Mutating a minibinder against a BlaI/MecI/CopY family regulator

The target is a BlaI/MecI/CopY family transcriptional regulator from an Armatimonadota bacterium.

Target sequence: MGRKTGLGVAESEVLQYIADHYPISVRAVAEQFAATRGLAKTTILNVMDRLREKGFLTRELTDGIFVYSPTRAQAAVLRAQVENFIESMLGGSLEPFAAYLAEKEDISDAELARLKQIIQQLEEKQR

Starting binder: NMAYVEYELTEVMEVFRREIERALSKGGEDAARNRETAIRLLVMAYKFAKSRARTAGMTPEEREAMLDRLLLVFN

A model of the two together, with the target as the first chain:
């Protein structure tokens, strides 16, 4: 059910940048995306206003300049998307997701042993 | 802003914790299978968090510290 609240590619990129650099002005975001994507300042303003209208950003006036910061909404959307993924996959296999992550990230034998110990402890506590 | 990334990942870890606990609570004849499912879920969550931290530009030390804090969700 996250499809109606999903973000376009440009919106997602802008939101992620703001999340790493907040509080931040439209000008600063536009300078970044003009350099990397060739996007006009008016395009960035429109994207940031749409993100604010969707509830992903707040805006404050600081020293005469509007600055934007992320809300908790993206984390809530990600949470819902992960919930839906796990629910749909629990009836079947998790191997496709695990295989995808294996290509992107490894864990050591020590890390795996630690995670197994955590599961063992959780299992013992639920008895 | 690494704090926002850690907040985001904490929300994800909470989702995985619920599903891990649900898997372990099934009990009975399938305990070993349920434990294996729980291990796979935790490994997936851990790898996801590790990948996100690396993409956010955290140093190895910052990633290790954050991963340790995220695992406290399971205490």

All structures and effects on binding described here come from prediction, with no laboratory measurement behind them.

1. Q: Does R40Q+K47A make a better or a worse binder? A: A better one, by prediction, and both mutations are kept. On the binder's second helix, R40 forms a salt bridge with target E95, whereas Q40 lies against L94, E95 and A98. A47 keeps the lysine's contact with target L101 and trades I107 for E105. Smaller, uncharged side chains may let this helix sit closer, though their separate shares are unknown.

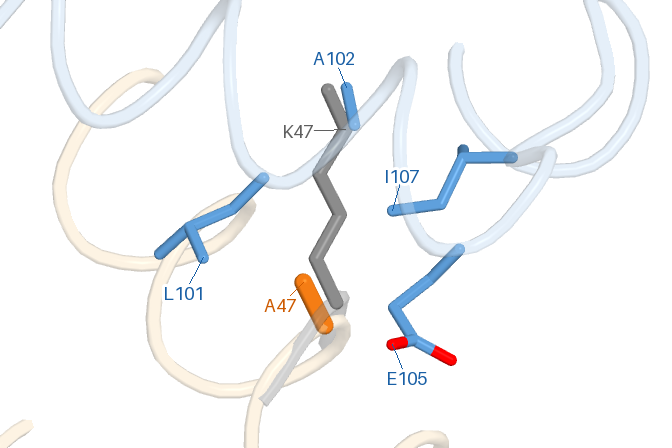
K47A beside target L101, A102, E105 and I107, with the old side chain gray, the new one orange and target residues blue. Each close-up shows one of several predicted models, with close polar atoms joined by dashes; the text follows the consensus of the predictions, so the two can differ.

2. Q: Is L42N+L71I a help, a hindrance or neither for the best design so far? A: Neither, in the prediction, so it is set aside. In helix 2, N42 gives up leucine's contact with target I118 but hydrogen-bonds to the backbone of L115. In helix 3, I71 loses target L115. The new bond may offset the thinner hydrophobic packing.

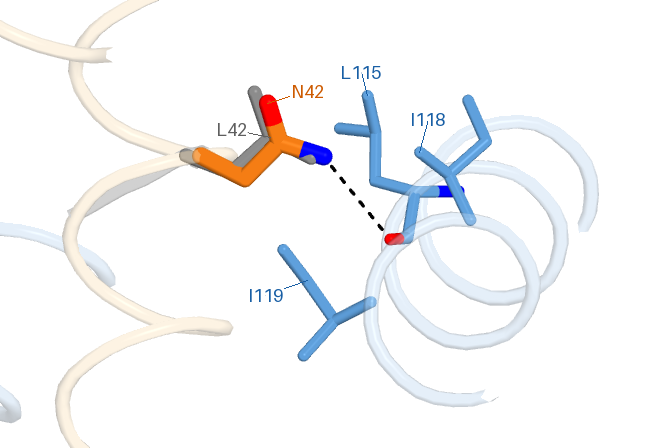
L42N with target L115, I118 and I119.

3. Q: With E19M+L42M, is the complex more or less stable? A: It is predicted to be about equally stable, and neither mutation is kept. In helix 1, M19 extends the glutamate's contact with target I86 to E83 and E87. M42 touches target L115, I118 and I119 just as leucine does, a conservative exchange. Binder V15 and L24 each lose some packing, perhaps cancelling any gain.

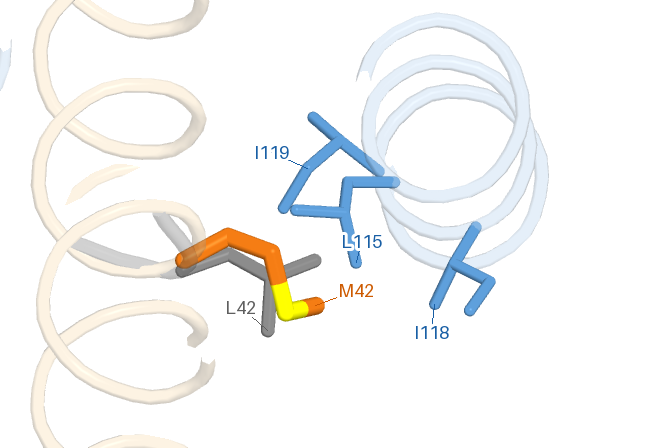
L42M with target L115, I118 and I119.

4. Q: Does Y7W+E21K improve the binder or worsen it? A: Neither; the modelled binding stays comparable, and the pair is dropped. Both positions lie in helix 1. The larger ring at 7 keeps target R72 and exchanges A75 for T71. K21 gains a backbone hydrogen bond to target Q126 while binder S25 loses one, so contacts mostly just move around.

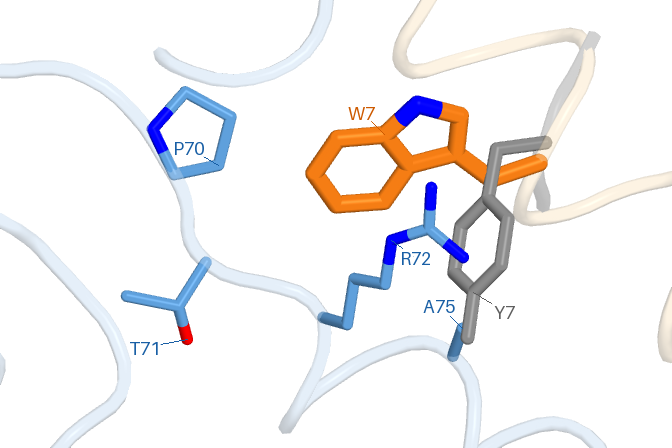
Y7W with target P70, T71, R72 and A75.

5. Q: What is your verdict on N1S+A47K? A: A predicted hindrance, so it is discarded. At the binder's tip, S1 still bonds to target D20 and touches H21 in place of Y22. The restored K47 reaches target I107, but binder Q40 loses E95 and A98, and binder L41 loses L94. A long side chain at 47 may prop the helix away from the target.

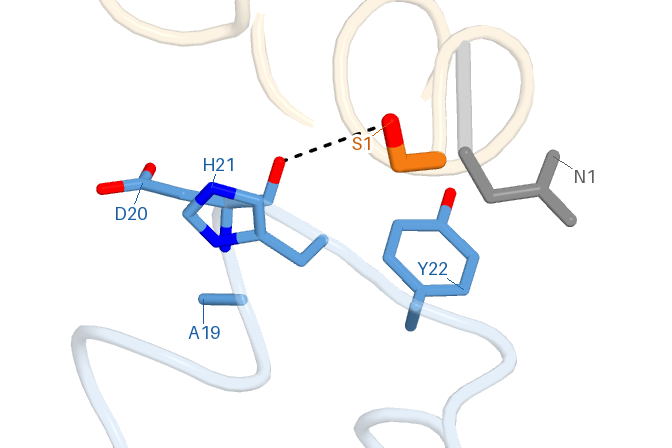
N1S with target A19, D20, H21 and Y22.

6. Q: Would N1S+E19F leave the complex more or less stable? A: More stable, as modelled, and this becomes the best design so far. S1 retains a backbone hydrogen bond to target D20 but loses Y22. Where glutamate touches only target I86, F19 covers E83, I86, E87 and L90. An aromatic ring plausibly suits the exposed leucine and isoleucine, and it removes a negative charge near target glutamates, but neither mutation is tested alone.

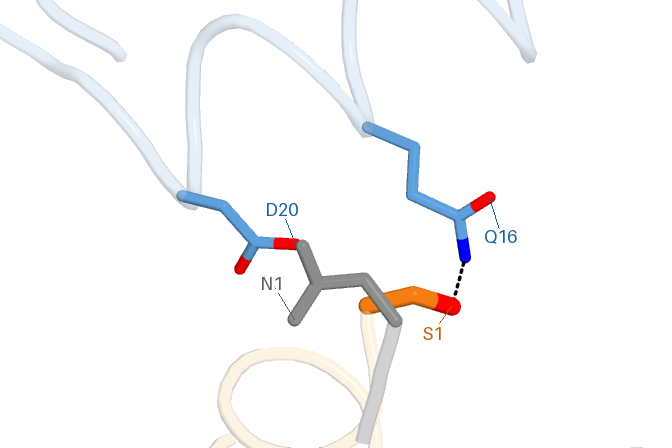
N1S near target Q16 and D20, with the old binder laid onto the new pose.

7. Q: Does Y7F+A38L give a better or a worse binder? A: A worse one, the prediction says, and it is not kept. Without its hydroxyl, residue 7 loses target A75 and finds no steady partner. In helix 2, L38 only grazes target I119, against which the smaller alanine rests. Binder R18 also loses its salt bridge to target E83, so the helices may have shifted.

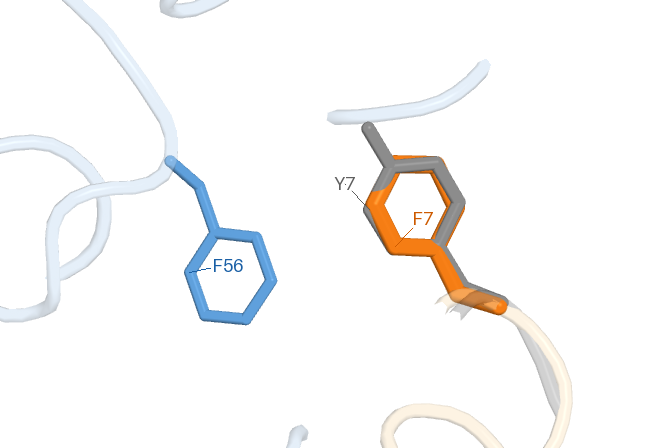
Y7F with target F56, the old binder laid onto the new pose.

8. Q: Does E8Q+A47K help, hinder or do neither? A: It is expected to hinder, and is dropped. In helix 1, Q8 keeps target L78 and adds a hydrogen bond to Q74. K47 swaps target E105 for I107, and binder Q40 again loses E95 and A98. The same loss with a different companion mutation strengthens the suspicion that lysine is too large here.

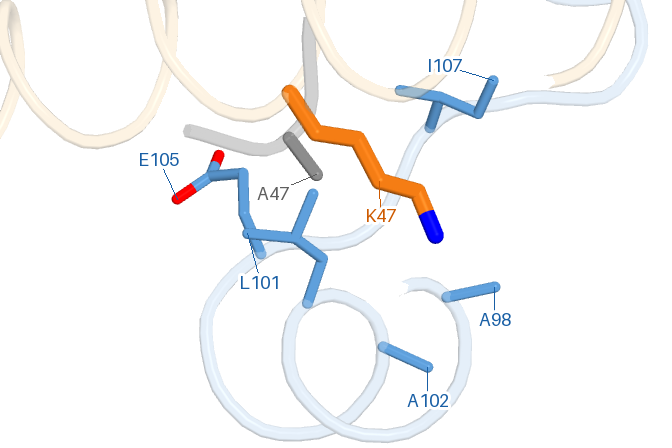
A47K with target A98, L101, A102, E105 and I107.

9. Q: If A23E+A31S goes in, does the complex gain or lose stability? A: It gains predicted stability, and both mutations are carried forward. Neither alanine has a steady target contact. Afterwards, E23 in helix 1 just brushes target L90, and S31 in helix 2 still has no partner. Binder M44 gains target L94 while binder Y7 loses A75, but the contacts do not really explain the result.

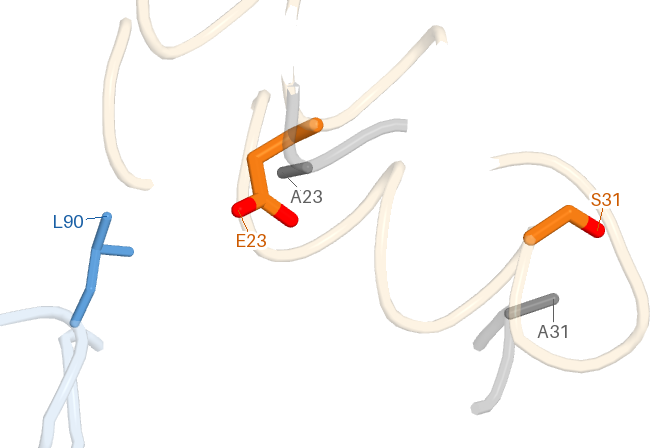
A31S and A23E with target L90.

10. Q: Is the binder better or worse with A3I+A47L? A: Far worse, by prediction, so the best design so far stands. I3, early in helix 1, makes only glancing contact with target E53, K54 and G55. L47 adds target A102, yet binder Q40 loses E95 and A98, and binder K50 loses its bond to the E105 backbone. Leucine is uncharged, so the recurring trouble at 47 looks like a matter of size.

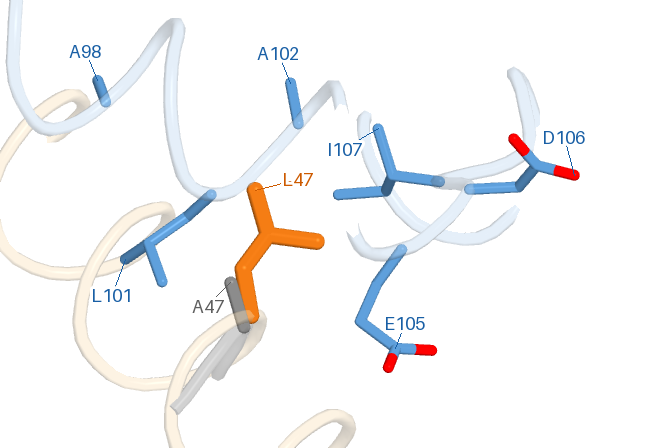
A47L with target A98, L101, A102, E105, D106 and I107.

11. Q: How do you judge Q40R+L41M: help, hindrance or neither? A: A large hindrance to computed binding, and it is discarded. R40 keeps glutamine's contacts and restores the salt bridge to target E95, while M41 touches L94 as leucine does. Further along helix 2, however, M44 loses target L101 and K50 loses its bond to the D106 backbone. The longer side chains may disturb the helix's seating by more than a salt bridge repays.

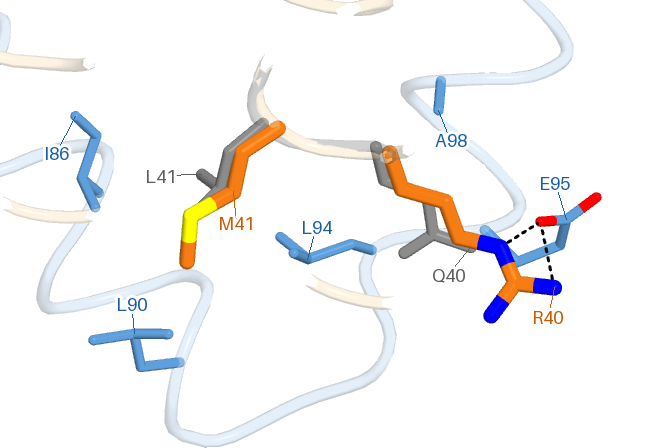
Q40R and L41M with target I86, L90, L94, E95 and A98.

12. Q: Would Y46W+L71W make the complex more or less stable? A: Less stable in the model, so both are dropped. In helix 2, W46 keeps target I107 and L115 but loses tyrosine's hydrogen bond and packing with E111. W71 keeps only target R114, giving up L115 and I118. The bulky rings seem to fit this surface less well despite their greater hydrophobic area.

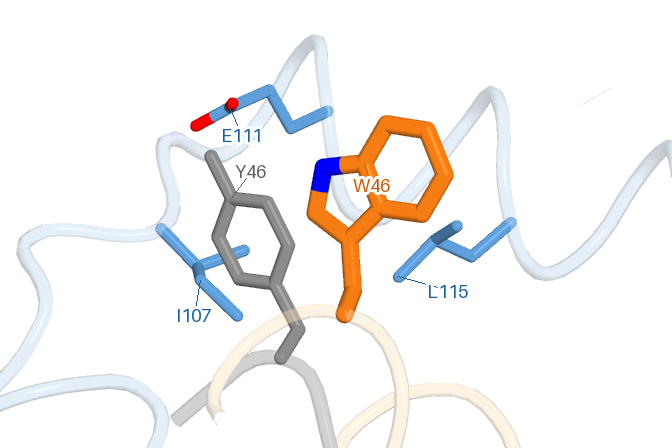
Y46W with target I107, E111 and L115.

13. Q: Does Y7K+V15W turn this into a better or a worse binder? A: A much worse one, as predicted, and it is not retained. Y7 by now only skims the target, and K7 has no steady contact. W15 hydrogen-bonds to target E83 but loses R79. Its neighbours suffer too: binder V12 and F16 lose target V82, and binder F19 loses L90. Tryptophan may be wedging helix 1 off its hydrophobic strip.

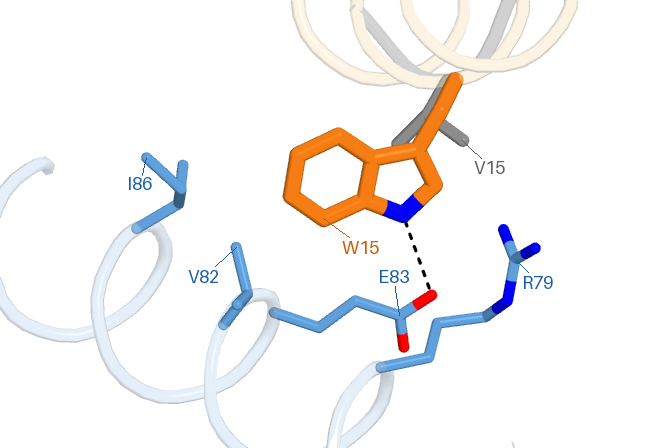
V15W with target R79, V82, E83 and I86, the old binder laid onto the new pose.

14. Q: Is S25T+K50R a help or a hindrance, or neither? A: A hindrance to predicted binding, so it is left behind. T25, in helix 1, rests against target Q126, which serine hardly reaches. R50 preserves the salt bridge with target E111 but loses lysine's hydrogen bonds to the E105 and D106 backbone. Lysine's compact amino group probably suits this loop better than arginine's broad, flat tip.

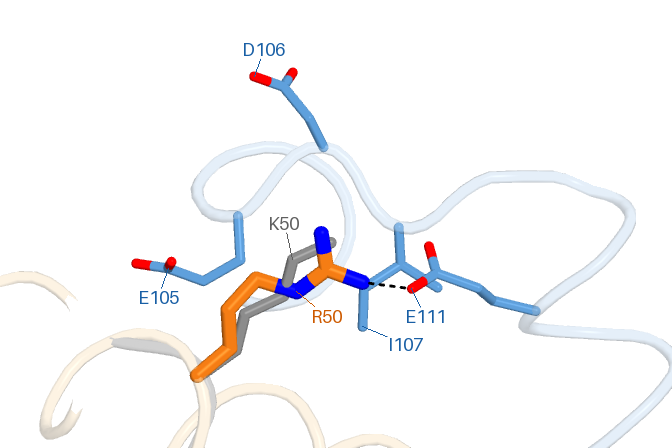
K50R with target E105, D106, I107 and E111, the old binder laid onto the new pose.

15. Q: With E21V+E23P, is the complex more or less stable? A: The modelled complex is less stable, and the pair is dropped. Both glutamates are marginal to the interface; V21 still grazes target Q126, while P23 loses the faint contact with L90. Binder R22 loses its salt bridge to target E87, and binder M44 loses L94. Proline cannot donate a backbone hydrogen bond and may distort helix 1.

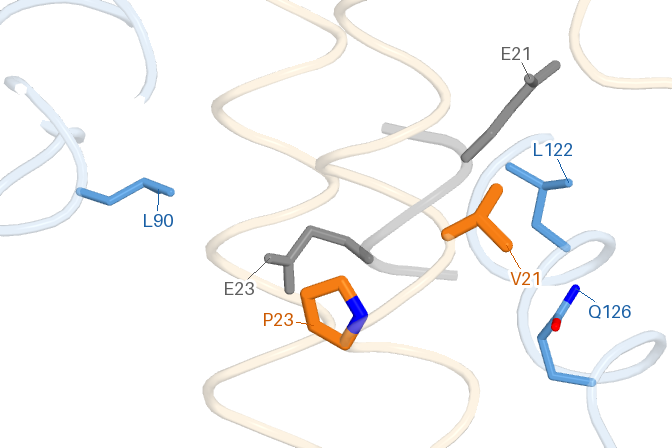
E21V and E23P with target L90, L122 and Q126.

16. Q: Does E21A+F74Q yield a better or a worse binder? A: A worse one, by prediction, and it is not kept. A21, like the glutamate, hardly meets target Q126. In helix 3, F74 lies against target I118 and L122, whereas the glutamine replacing it only brushes L122. Putting a polar amide on this hydrophobic patch is the likelier cost.

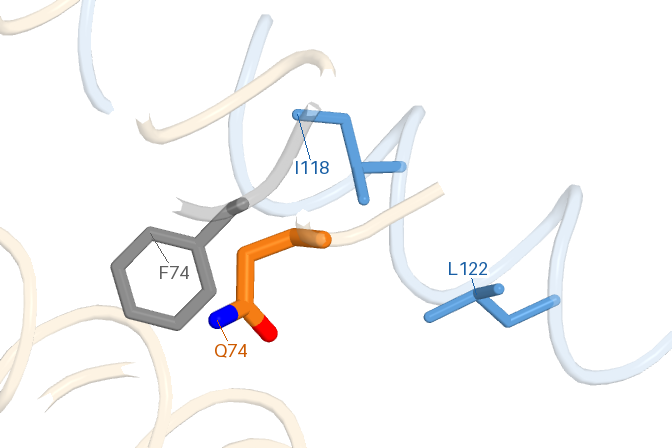
F74Q with target I118 and L122.

The best design overall is candidate 9, which carries N1S+E19F+A23E+A31S+R40Q+K47A. It is predicted to bind far better than the starting binder, with a confidently modelled interface.

Final binder: SMAYVEYELTEVMEVFRRFIERELSKGGEDSARNRETAIQLLVMAYAFAKSRARTAGMTPEEREAMLDRLLLVFN

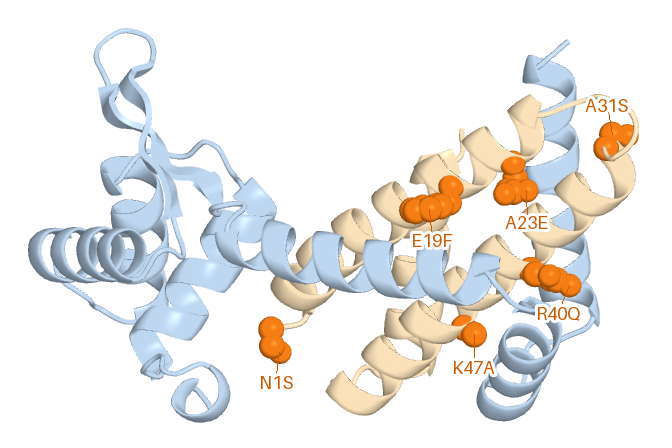
The whole final complex, with the target pale blue, the binder pale orange and side chains that differ from the start as orange spheres.

What does this target want? The predictions favor hydrophobic coverage of its helices. Binder V12, V15, F16 and F19 cover the strip of target L78, V82, I86 and L90, with a compact side chain at 15 and an aromatic one at 19. Binder L24, A38, I39, L42, L71 and F74 cover target L115, I118, I119 and L122, although position 42 also tolerates methionine or asparagine in the pairs tried. Against target L94, A98 and L101, the favored set is neutral Q40, hydrophobic L41, V43 and M44, and small A47.

Around these patches, the predictions favor binder Y46 and K50 bonding to target E111, with K50 also holding the backbone of E105 and D106. Salt bridges complete the rim, from binder E11, R18, R22, R35, R54 and D68 to target R79, E83, E87, E123, E105 and R114, respectively.

Since mutations come in pairs, the warnings are inferences. The predictions argue against larger residues at 47, arginine at 40 or 50, tryptophan at 15, 46 or 71, proline at 23 and a polar residue at 74. A new hydrogen bond or salt bridge seems to be of little use when the neighbouring residues lose their packing.